The starting design was an antibody Fv modelled against the strands and adjoining loops of a YdgH/BhsA/McbA-like domain-containing protein. Nothing was measured in a lab: every structure and outcome came from computational prediction.

Target: MSIKEFASAENIPAEYKKIGNVSASGSTVDEVTAELAKAAEAKGGDAFKVIGISGNNKQHGDAIVYKKD

Starting design: VH: EVQLVQSGAEVKKPGESLKISCKGSGYTFTDDFIGWVRQMPGKGLEWMGIIFPGDSNTRYSPSFQGQVTISADKSITTAYLQWSSLKASDTAMYYCARIDLGGPELEMYWGQGTLVTVSS VL: DIVMTQTPLSSPVTLGQPASISCRSSQSLVDRYGENKLSWLQQRPGQPPRLLIYKASNRDSGVPDRFSGSGAGTDFTLKISRVEAEDVGVYYCMQHVQFPLTFGGGTKVEIK

Here is the predicted structure of the unmutated complex.
């Protein structure tokens, strides 16, 4: 089971706490999202929320990492 | 209620060091980003950088990388902005701001500002 | 870095008349779920900034309904339908779709 991704407008359940943030780069939005998920897991997270992914030739993304209590 | 209270105004000389503070209350300090914003006299707002106190991860805007240090002490719910050697061009108003980047709605709270004056 | 360009730099307005402020970004501010990560701030003279609008068009709590935001992608507008004396100040757009966060250059609204 992959780490949970929260949508931008999704309420964050109270049992989840922010534990940090991660960043990643890649060729596509989907690749960057997958790399953000891996980085969130490596940080000990149970979920992440993408702040944004943008760029021209190379995409760059940032995400908030959550851990379930 | 959420409050960010900054340290008082500073008058310094070039070459001196300085560390100004921003104390947060009314929320869980480790749950949100704190950023620092510079406003030079008569000028607009510039993000200097942000920190997530929960993991100390810090991001600087490129023009401020290596020029200042942003830090936090979660035991006293306080964020800091510091210079090792002030320049006259560092004269500005400095704001701290809490920004909830992970919420479904953006929430944003500002400190009252710290005026830093650097002159001979 | 995403560059944010505001126009006009100054907007002198007759009391009770509308004001319109434009913000253009160098890259799309749309996140992967279709939300525009563009906010508008107000800075009254001698005060810290205050959030007015988030997600391009949502008013923050306590913001009068004479303030409205619109636009998407790279082009955004803040409108004040009837400028009041307390609306004097500088208005900034801000993106929060990527780090570093960036502001527009500001638009000064003043009564002429």
């Amino acid at each position: 089971m992959s780490i949970k991704e929260f949508a931008s407008a999704e309420n964050i359940p109270a049992e989840y706490k922010k534990i940090g943030n991660v960043s990643a780069s890649g060729s596509t939005v989907d690749e960057v999202t997958a790399e953000l998920a891996k980085a969130a897991e490596a940080k000990g997270g149970d979920a992440f929320k993408v702040i944004g992914i943008s760029g021209n030739n190379k995409q760059h993304g940032d995400a908030i990492v959550y851990k379930k209590d | 209620e959420v409050q960010l209270v900054q340290s008082g105004a500073e008058v310094k000389k070039p070459g001196e060091s300085l560390k100004i503070s921003c104390k947060g209350s009314g929320y869980t300090f480790t749950d949100d980003f704190i950023g620092w914003v510079r406003q030079m006299p008569g000028k607009g707002l510039e993000w200097m950088g942000i920190i997530f106190p929960g993991d100390s991860n810090t991001r600087y805007s490129p023009s401020f990388q290596g020029q200042v240090t942003i830090s936090a002490d979660k035991s006293i719910t306080t964020a800091y902005l510091q210079w090792s050697s002030l320049k006259a061009s560092d004269t500005a108003m400095y704001y701290c701001a809490r920004i909830d980047l992970g919420g479904p709605e953006l929430e944003m709270y500002w400190g009252q500002g710290t005026l830093v004056t650097v002159s001979s | 870095d995403i560059v944010m360009t505001q126009t006009p730099l100054s907007s002198p307005v007759t009391l009770g008349q509308p004001a319109s402020i434009s913000c253009r970004s160098s890259q799309s501010l749309v996140d992967r779920y279709g939300e525009n990560k563009l906010s508008w701030l107000q800075q009254r003279p001698g005060q810290p900034p205050r959030l007015l609008i988030y997600k391009a068009s949502n008013r923050d709590s306590g913001v009068p309904d004479r303030f409205s935001g619109s636009g998407a992608g790279t082009d955004f507008t803040l409108k004040i339908s009837r400028v009041e004396a307390e609306d004097v100040g500088v208005y900034y757009c801000m993106q929060h779709v990527q780090f570093p966060l960036t502001f527009g250059g500001g638009t000064k609204v003043e009564i002429k």

Numbering runs sequentially along each chain. Binder residues are marked VH or VL, and unmarked residues belong to the target.

VH Asp32 and VH Asp100 formed salt bridges with Lys18, while the second VH loop lay along Lys18 to Asn21. The first VL loop met the stretch from Glu5 to Ser8, and VL Phe99 rested on Ile51 and Asp62. Each trial mutated the best design so far, called the parent sequence, which was replaced only when a variant improved on it.

## Trial 1: VH 54, 55, 57 and VL 32

Phenylalanine went in place of VH Gly54, asparagine of VH Asp55, lysine of VH Asn57 and serine of VL Arg32. The glycine had no steady contact, the aspartate paired with Lys43, the asparagine hydrogen-bonded to Asn21, and the arginine paired with Glu5. When the binder took on these mutations, its predicted engagement was severely impaired. No reliable placement emerged. Removing several polar anchors together may have been too costly.

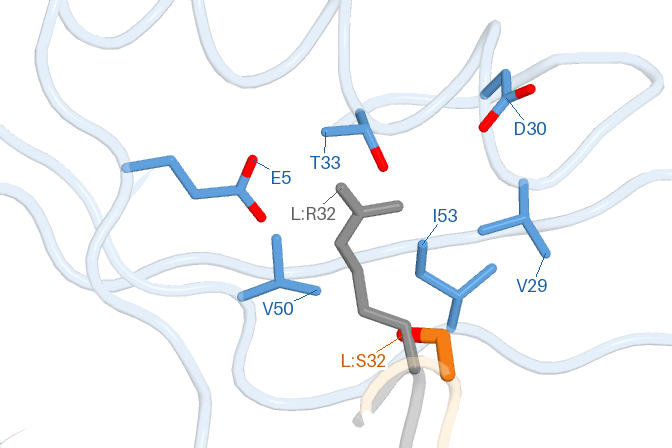
Serine (orange) in place of VL Arg32 (gray), with target residues including Glu5, Thr33 and Val50 in blue. Here and below, any dashes link polar atoms that lie close in one sampled model; the text follows the consensus of the predictions, so the two can differ.

## Trial 2: VL 33

Here serine in place of VL Tyr33 was examined. The tyrosine hydrogen-bonded to Glu5 and lay against Glu5, Ala7 and Ser8. Predicted binding was essentially unaffected, and the tyrosine stayed. Serine touched Ser8 and hydrogen-bonded to its backbone, which, with contacts gained elsewhere, perhaps offset the missing ring.

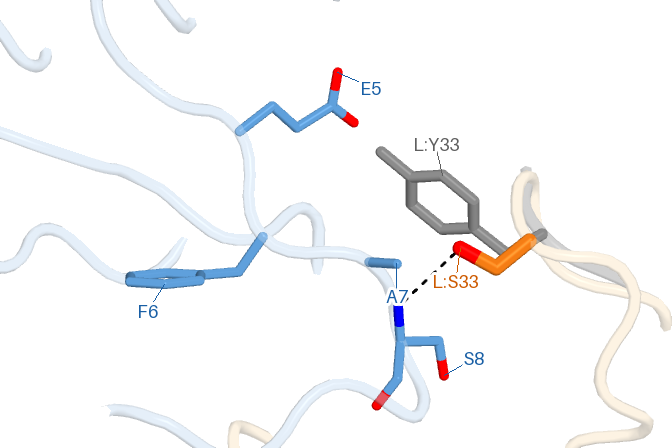
Serine in place of VL Tyr33, with Glu5, Ala7 and Ser8.

## Trial 3: VL 32

Glutamate went in place of VL Arg32, which paired with Glu5, hydrogen-bonded to Thr33 and leaned on Thr33 and Val50. The binder bearing it was predicted to stick about as well as the parent sequence, which was kept. Glutamate still touched Val50 but put a negative charge near Glu5. New packing of VH Phe33 and VH Leu101 against Ile51 may have compensated.

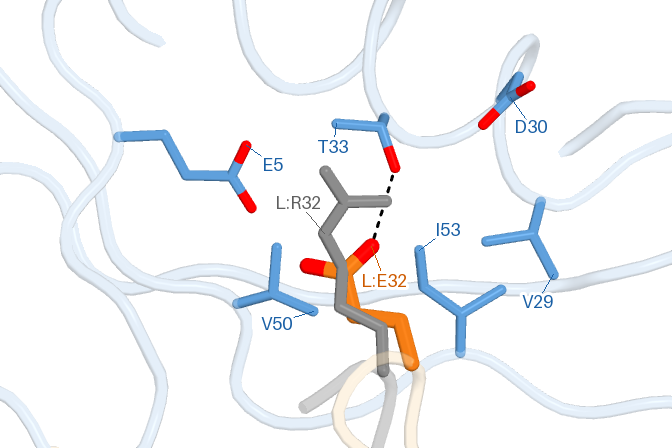
Glutamate in place of VL Arg32, with Glu5, Thr33 and Val50.

## Trial 4: VL 32

Lysine went in place of VL Arg32, the partner of Glu5, Thr33 and Val50. With this mutation, predicted engagement was enhanced, and the variant became the parent sequence. Lysine kept the salt bridge, the hydrogen bond and the Val50 contact. Its smaller charged tip may have fitted better, though the contacts did not explain the gain.

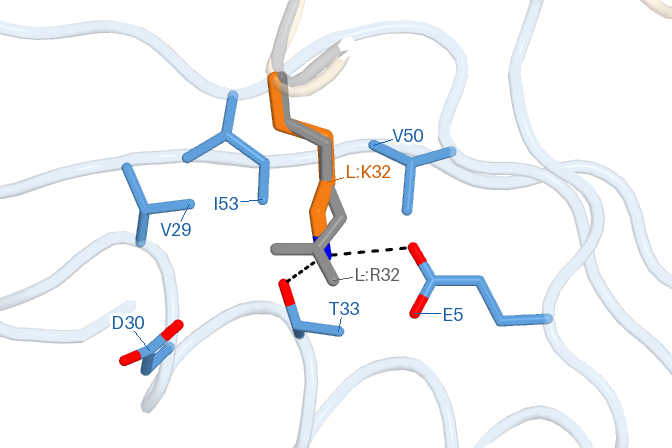
Lysine in place of VL Arg32, with Glu5, Thr33 and Val50.

## Trial 5: VH 31, 59, 103 and 104

This trial examined asparagine in place of VH Asp31, isoleucine of VH Arg59, lysine of VH Gly103 and valine of VH Pro104. The aspartate's backbone bonded to Lys18, the arginine held Asn21 and Asp62, the glycine grazed Ser8 and Lys49, and the proline rested on Ala9. Predicted binding was enhanced, and all four were carried forward.

Valine reached both Ala9 and Asn11, while the other three made little contact. VL also gained hydrogen bonds to Ser54 and packing against His60. These gains may have outweighed the lost polar contacts, but no single mutation could be credited.

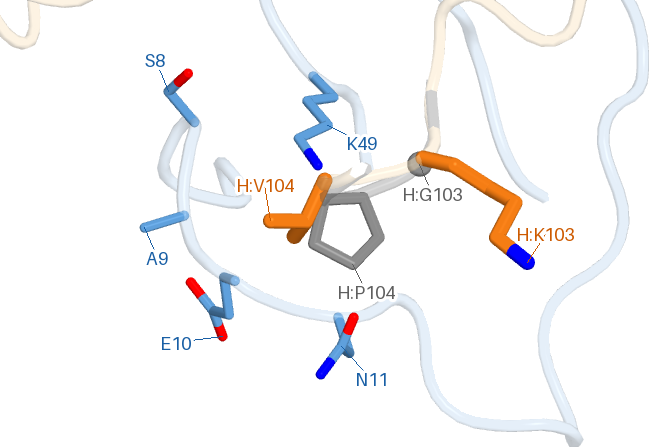
Valine in place of VH Pro104 and lysine in place of VH Gly103, with Ala9, Asn11 and Lys49.

## Trial 6: VH 33 and 104

Methionine went in place of VH Phe33, which lay against Asn21 and Ile64, and proline in place of VH Val104, which covered Ala9 and Asn11. The binder bearing both was predicted to stick far worse than the parent sequence. Methionine found no steady partner, proline touched only Ala9, and VH Phe52 left Lys18 and Ile19. Thinner packing was a plausible cause.

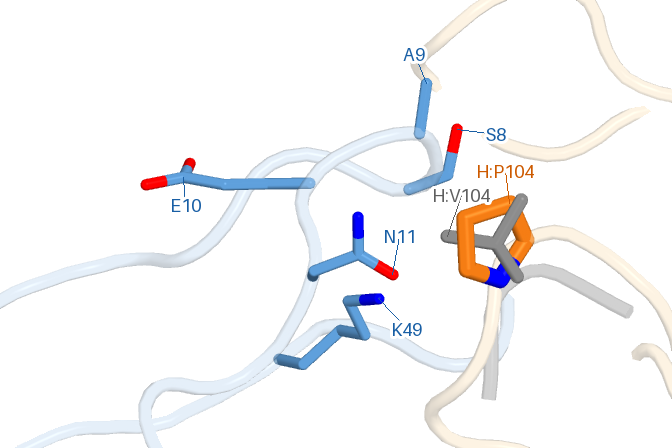
Proline in place of VH Val104, with Ala9 and Asn11.

## Trial 7: VH 33 and 57

Methionine in place of VH Phe33 now came with arginine in place of VH Asn57. Both old residues contacted Asn21, and the ring also met Ile64. When the binder took on this pair, its predicted engagement was impaired. The binder shifted, arginine paired with Asp62, and VH Phe52 slid toward Asn21 and Ile51. Methionine again had no steady contact, and the new salt bridge apparently did not cover the losses.

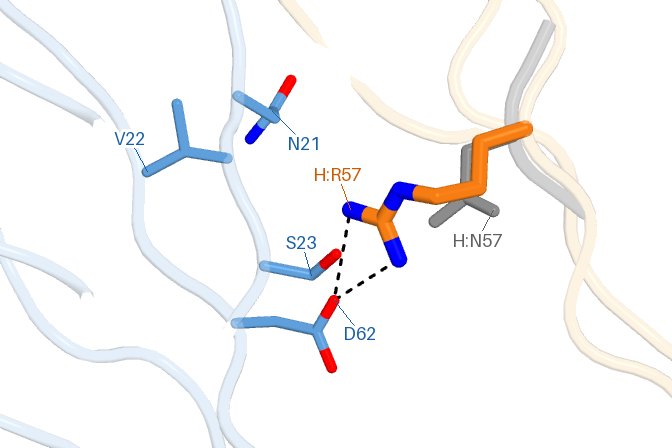
Arginine in place of VH Asn57, with Asn21, Ser23 and Asp62, the old binder overlaid on the new pose.

## Trial 8: VH 31, 59, 99 and 104

Here aspartate in place of VH Asn31, arginine of VH Ile59, leucine of VH Ile99 and proline of VH Val104 were examined. Of the old residues, only the valine had substantial contact, with Ala9 and Asn11. Predicted binding was diminished. The three reversions restored bonds to Lys18, Asn21 and Asp62, and leucine made no steady contact. VL lost its recent gains at Ser54 and His60, suggesting a trade between the two chains' grips.

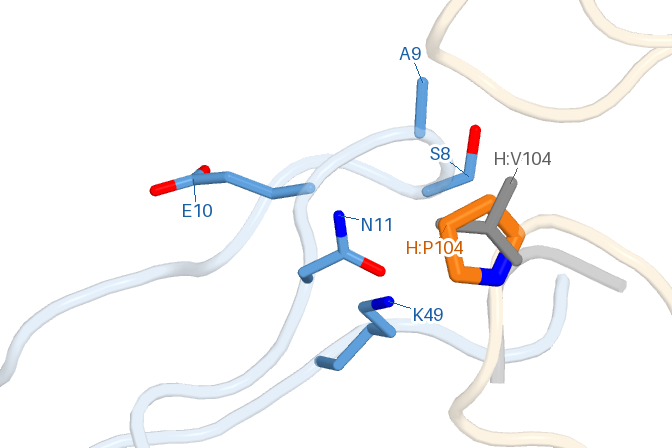
Proline in place of VH Val104, with Ala9, Glu10 and Asn11.

## Trial 9: VH 57, 104 and VL 32, 35

Glycine went in place of VH Asn57, alanine of VH Val104, isoleucine of VL Lys32 and asparagine of VL Glu35. In that order, the old residues bonded to Asn21, covered Ala9 and Asn11, held Glu5 and Thr33, and brushed Ser8. The binder bearing these was predicted to stick far worse than the parent sequence. It could not be reliably positioned, perhaps because both chains gave up contacts at once.

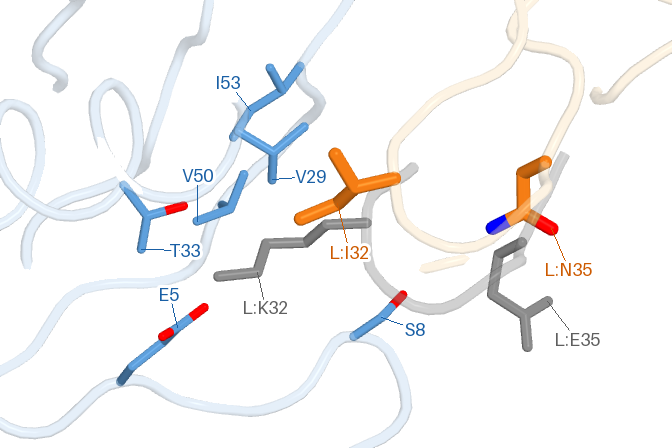
Isoleucine in place of VL Lys32 and asparagine in place of VL Glu35, with Glu5, Ser8 and Thr33.

## Trial 10: VH 57

Arginine alone went in place of VH Asn57, which hydrogen-bonded to Asn21. With this mutation, predicted engagement was severely impaired. Arginine bonded to Asn21 and Ser23 and lay along Asn21 and Val22, without pairing with Asp62. The contacts offered no clear explanation, although an unpartnered charge at an interface can be costly.

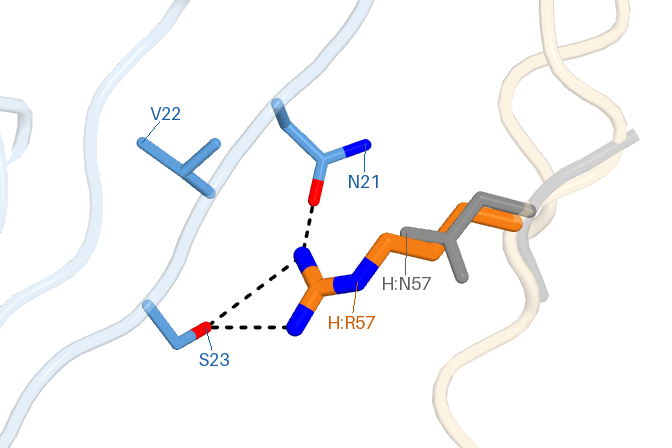
Arginine in place of VH Asn57, with Asn21, Val22 and Ser23.

## Trial 11: VH 57 and VL 37

Here arginine in place of VH Asn57 was examined with methionine in place of VL Lys37. The old residues hydrogen-bonded to Asn21 and the Ile51 backbone, respectively. Predicted binding was enhanced, and both mutations entered the parent sequence.

The binder shifted, with arginine lying against Ser23 and forming a salt bridge to Asp62. VH Asn31 gained hydrogen bonds to the backbone of Lys18 and Gly20, while VH Phe33 and VH Phe52 lost earlier contacts. Methionine only grazed Ser8, yet it was the sole difference from trial 10. Releasing the lysine's hold may have allowed a position that suited the arginine.

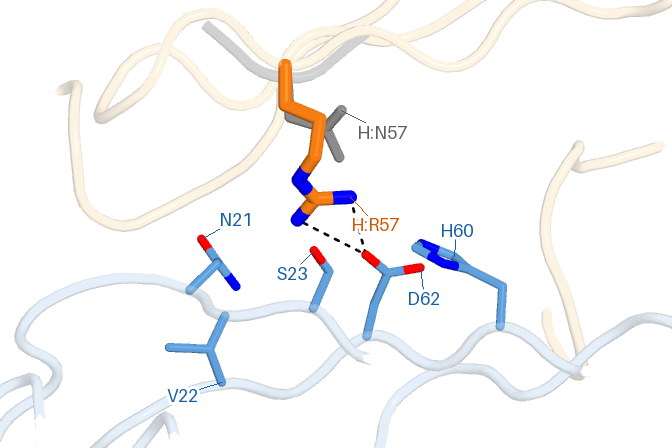
Arginine in place of VH Asn57, with Ser23, His60 and Asp62, the old binder overlaid on the new pose.

## Trial 12: VH 33 and 102

Tyrosine went in place of VH Phe33, now only brushing Ile51, and proline in place of VH Gly102, whose backbone bonded to Tyr66. The binder bearing them was predicted to stick far worse than the parent sequence. No dependable complex emerged. Proline restricts the backbone and lacks an amide hydrogen, so it may have distorted the loop, though the tyrosine could also have contributed.

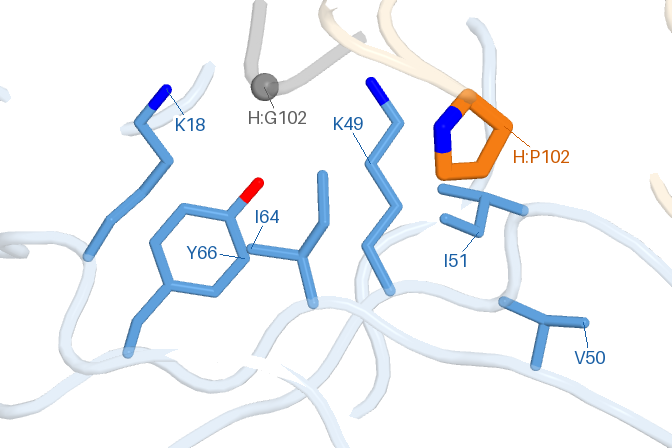
Proline in place of VH Gly102, with Lys49, Ile51 and Tyr66, the variant overlaid on the earlier pose.

## Trial 13: VL 33

Arginine went in place of VL Tyr33, which still contacted Glu5, Ala7 and Ser8. When the binder took it on, predicted engagement was severely impaired, and the placement became uncertain. Since serine had been tolerated in an earlier parent sequence, the trouble may have been a long, positive side chain beside VL Lys32 more than the missing ring.

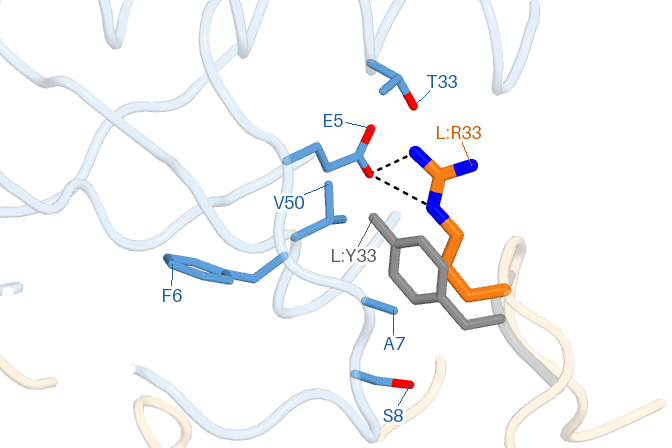
Arginine in place of VL Tyr33, with Glu5, Ala7 and Ser8.

## Trial 14: VL 99

Here tryptophan in place of VL Phe99, which rested on Ile51 and Asp62, was examined. Predicted binding was greatly diminished. Tryptophan kept both contacts, added Gly52 and hydrogen-bonded to Asp62, so the contacts did not account for the drop. The larger ring may have fitted awkwardly.

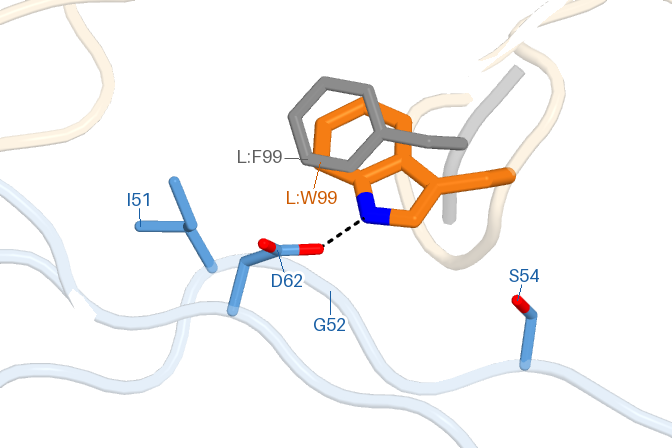
Tryptophan in place of VL Phe99, with Ile51, Gly52 and Asp62.

## Trial 15: VH 32, 57 and VL 35, 37

Glutamate went in place of VH Asp32, glutamine of VH Arg57, arginine of VL Glu35 and leucine of VL Met37. The old VH residues paired with Lys18 and Asp62, while the VL residues touched Ala9 and, faintly, Ser8. The binder bearing these was predicted to stick far worse than the parent sequence.

The Lys18 salt bridge survived, but the binder shifted and glutamine bonded to Lys43 and the Asn21 backbone. The new arginine met Ser8, and leucine skimmed Ile51. Losing the Asp62 pairing and the hydrogen bonds of VH Asn31 probably contributed.

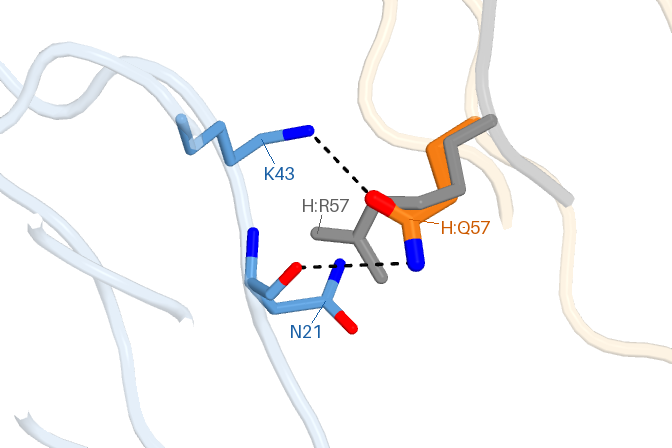
Glutamine in place of VH Arg57, with Asn21 and Lys43, the old binder overlaid on the new pose.

## Trial 16: VH 31 and VL 31, 32, 37

Valine went in place of VH Asn31, threonine of VL Asp31, and leucine of both VL Lys32 and VL Met37. The asparagine bonded to Lys18 and Gly20, the aspartate to Ser8, and the lysine to Glu5 and Thr33, while the methionine grazed Ser8. With these mutations, predicted engagement was severely impaired. No convincing arrangement was found, plausibly because valine and leucine side chains cannot supply the lost polar bonds.

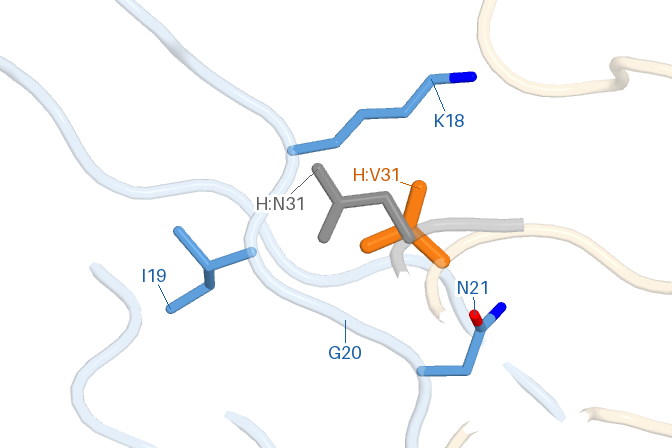
Valine in place of VH Asn31, with Lys18, Ile19 and Gly20.

## Trial 17: VH 57 and VL 31, 35, 99

This trial examined leucine in place of each of VH Arg57, VL Asp31 and VL Glu35, with methionine in place of VL Phe99. The charged residues had engaged Asp62, Ser8 and Ala9, respectively, and the ring lay on Ile51 and Asp62. Predicted binding was greatly diminished. The complex was too uncertain to read, but the leucines probably suited this largely polar surface poorly.

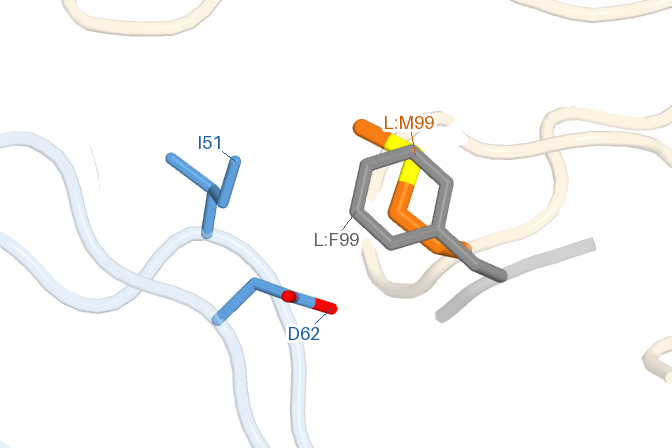
Methionine in place of VL Phe99, with Ile51 and Asp62.

## The resulting design

The best design came from trial 11 and was predicted to bind far better than the start. It carried VH Asn31, VH Arg57, VH Ile59, VH Lys103, VH Val104, VL Lys32 and VL Met37.

Final design: VH: EVQLVQSGAEVKKPGESLKISCKGSGYTFTNDFIGWVRQMPGKGLEWMGIIFPGDSRTIYSPSFQGQVTISADKSITTAYLQWSSLKASDTAMYYCARIDLGKVELEMYWGQGTLVTVSS VL: DIVMTQTPLSSPVTLGQPASISCRSSQSLVDKYGENMLSWLQQRPGQPPRLLIYKASNRDSGVPDRFSGSGAGTDFTLKISRVEAEDVGVYYCMQHVQFPLTFGGGTKVEIK

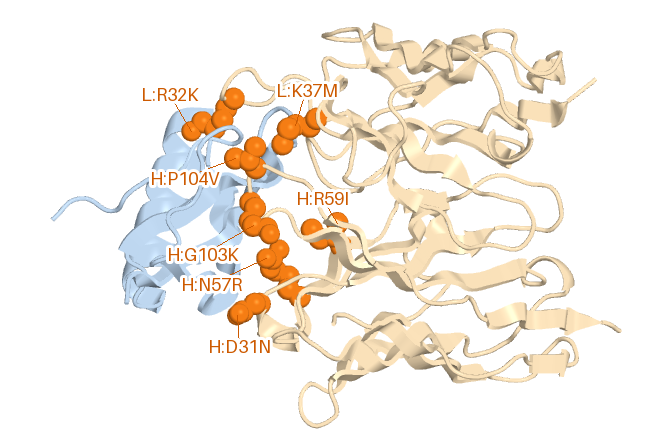
The final complex, with the target pale blue, the binder pale orange and side chains that differ from the start as orange spheres.

The predictions favored complementary charges at three target sites: VH Asp32 and VH Asp100 at Lys18, VL Lys32 at Glu5, and VH Arg57 at Asp62. That arginine helped only alongside VL Met37. Short polar side chains supplied hydrogen bonds, from VH Asn31 to the backbone of Lys18 and Gly20 and from VL Asp31 to Ser8, while the backbone of VH Leu101 to VH Lys103 held Lys49 and Tyr66. The favored packing put VH Val104 against Ala9 to Asn11, VH Leu101 and VL Phe99 on Ile51, and an uncharged residue, VL Tyr33, beside Ser8.

The predictions disfavored arginine at VL 33 and tryptophan at VL 99. Less certainly, because the mutations came in groups, they also disfavored methionine at VH 33, proline at VH 102 and hydrophobic replacements for the polar anchors.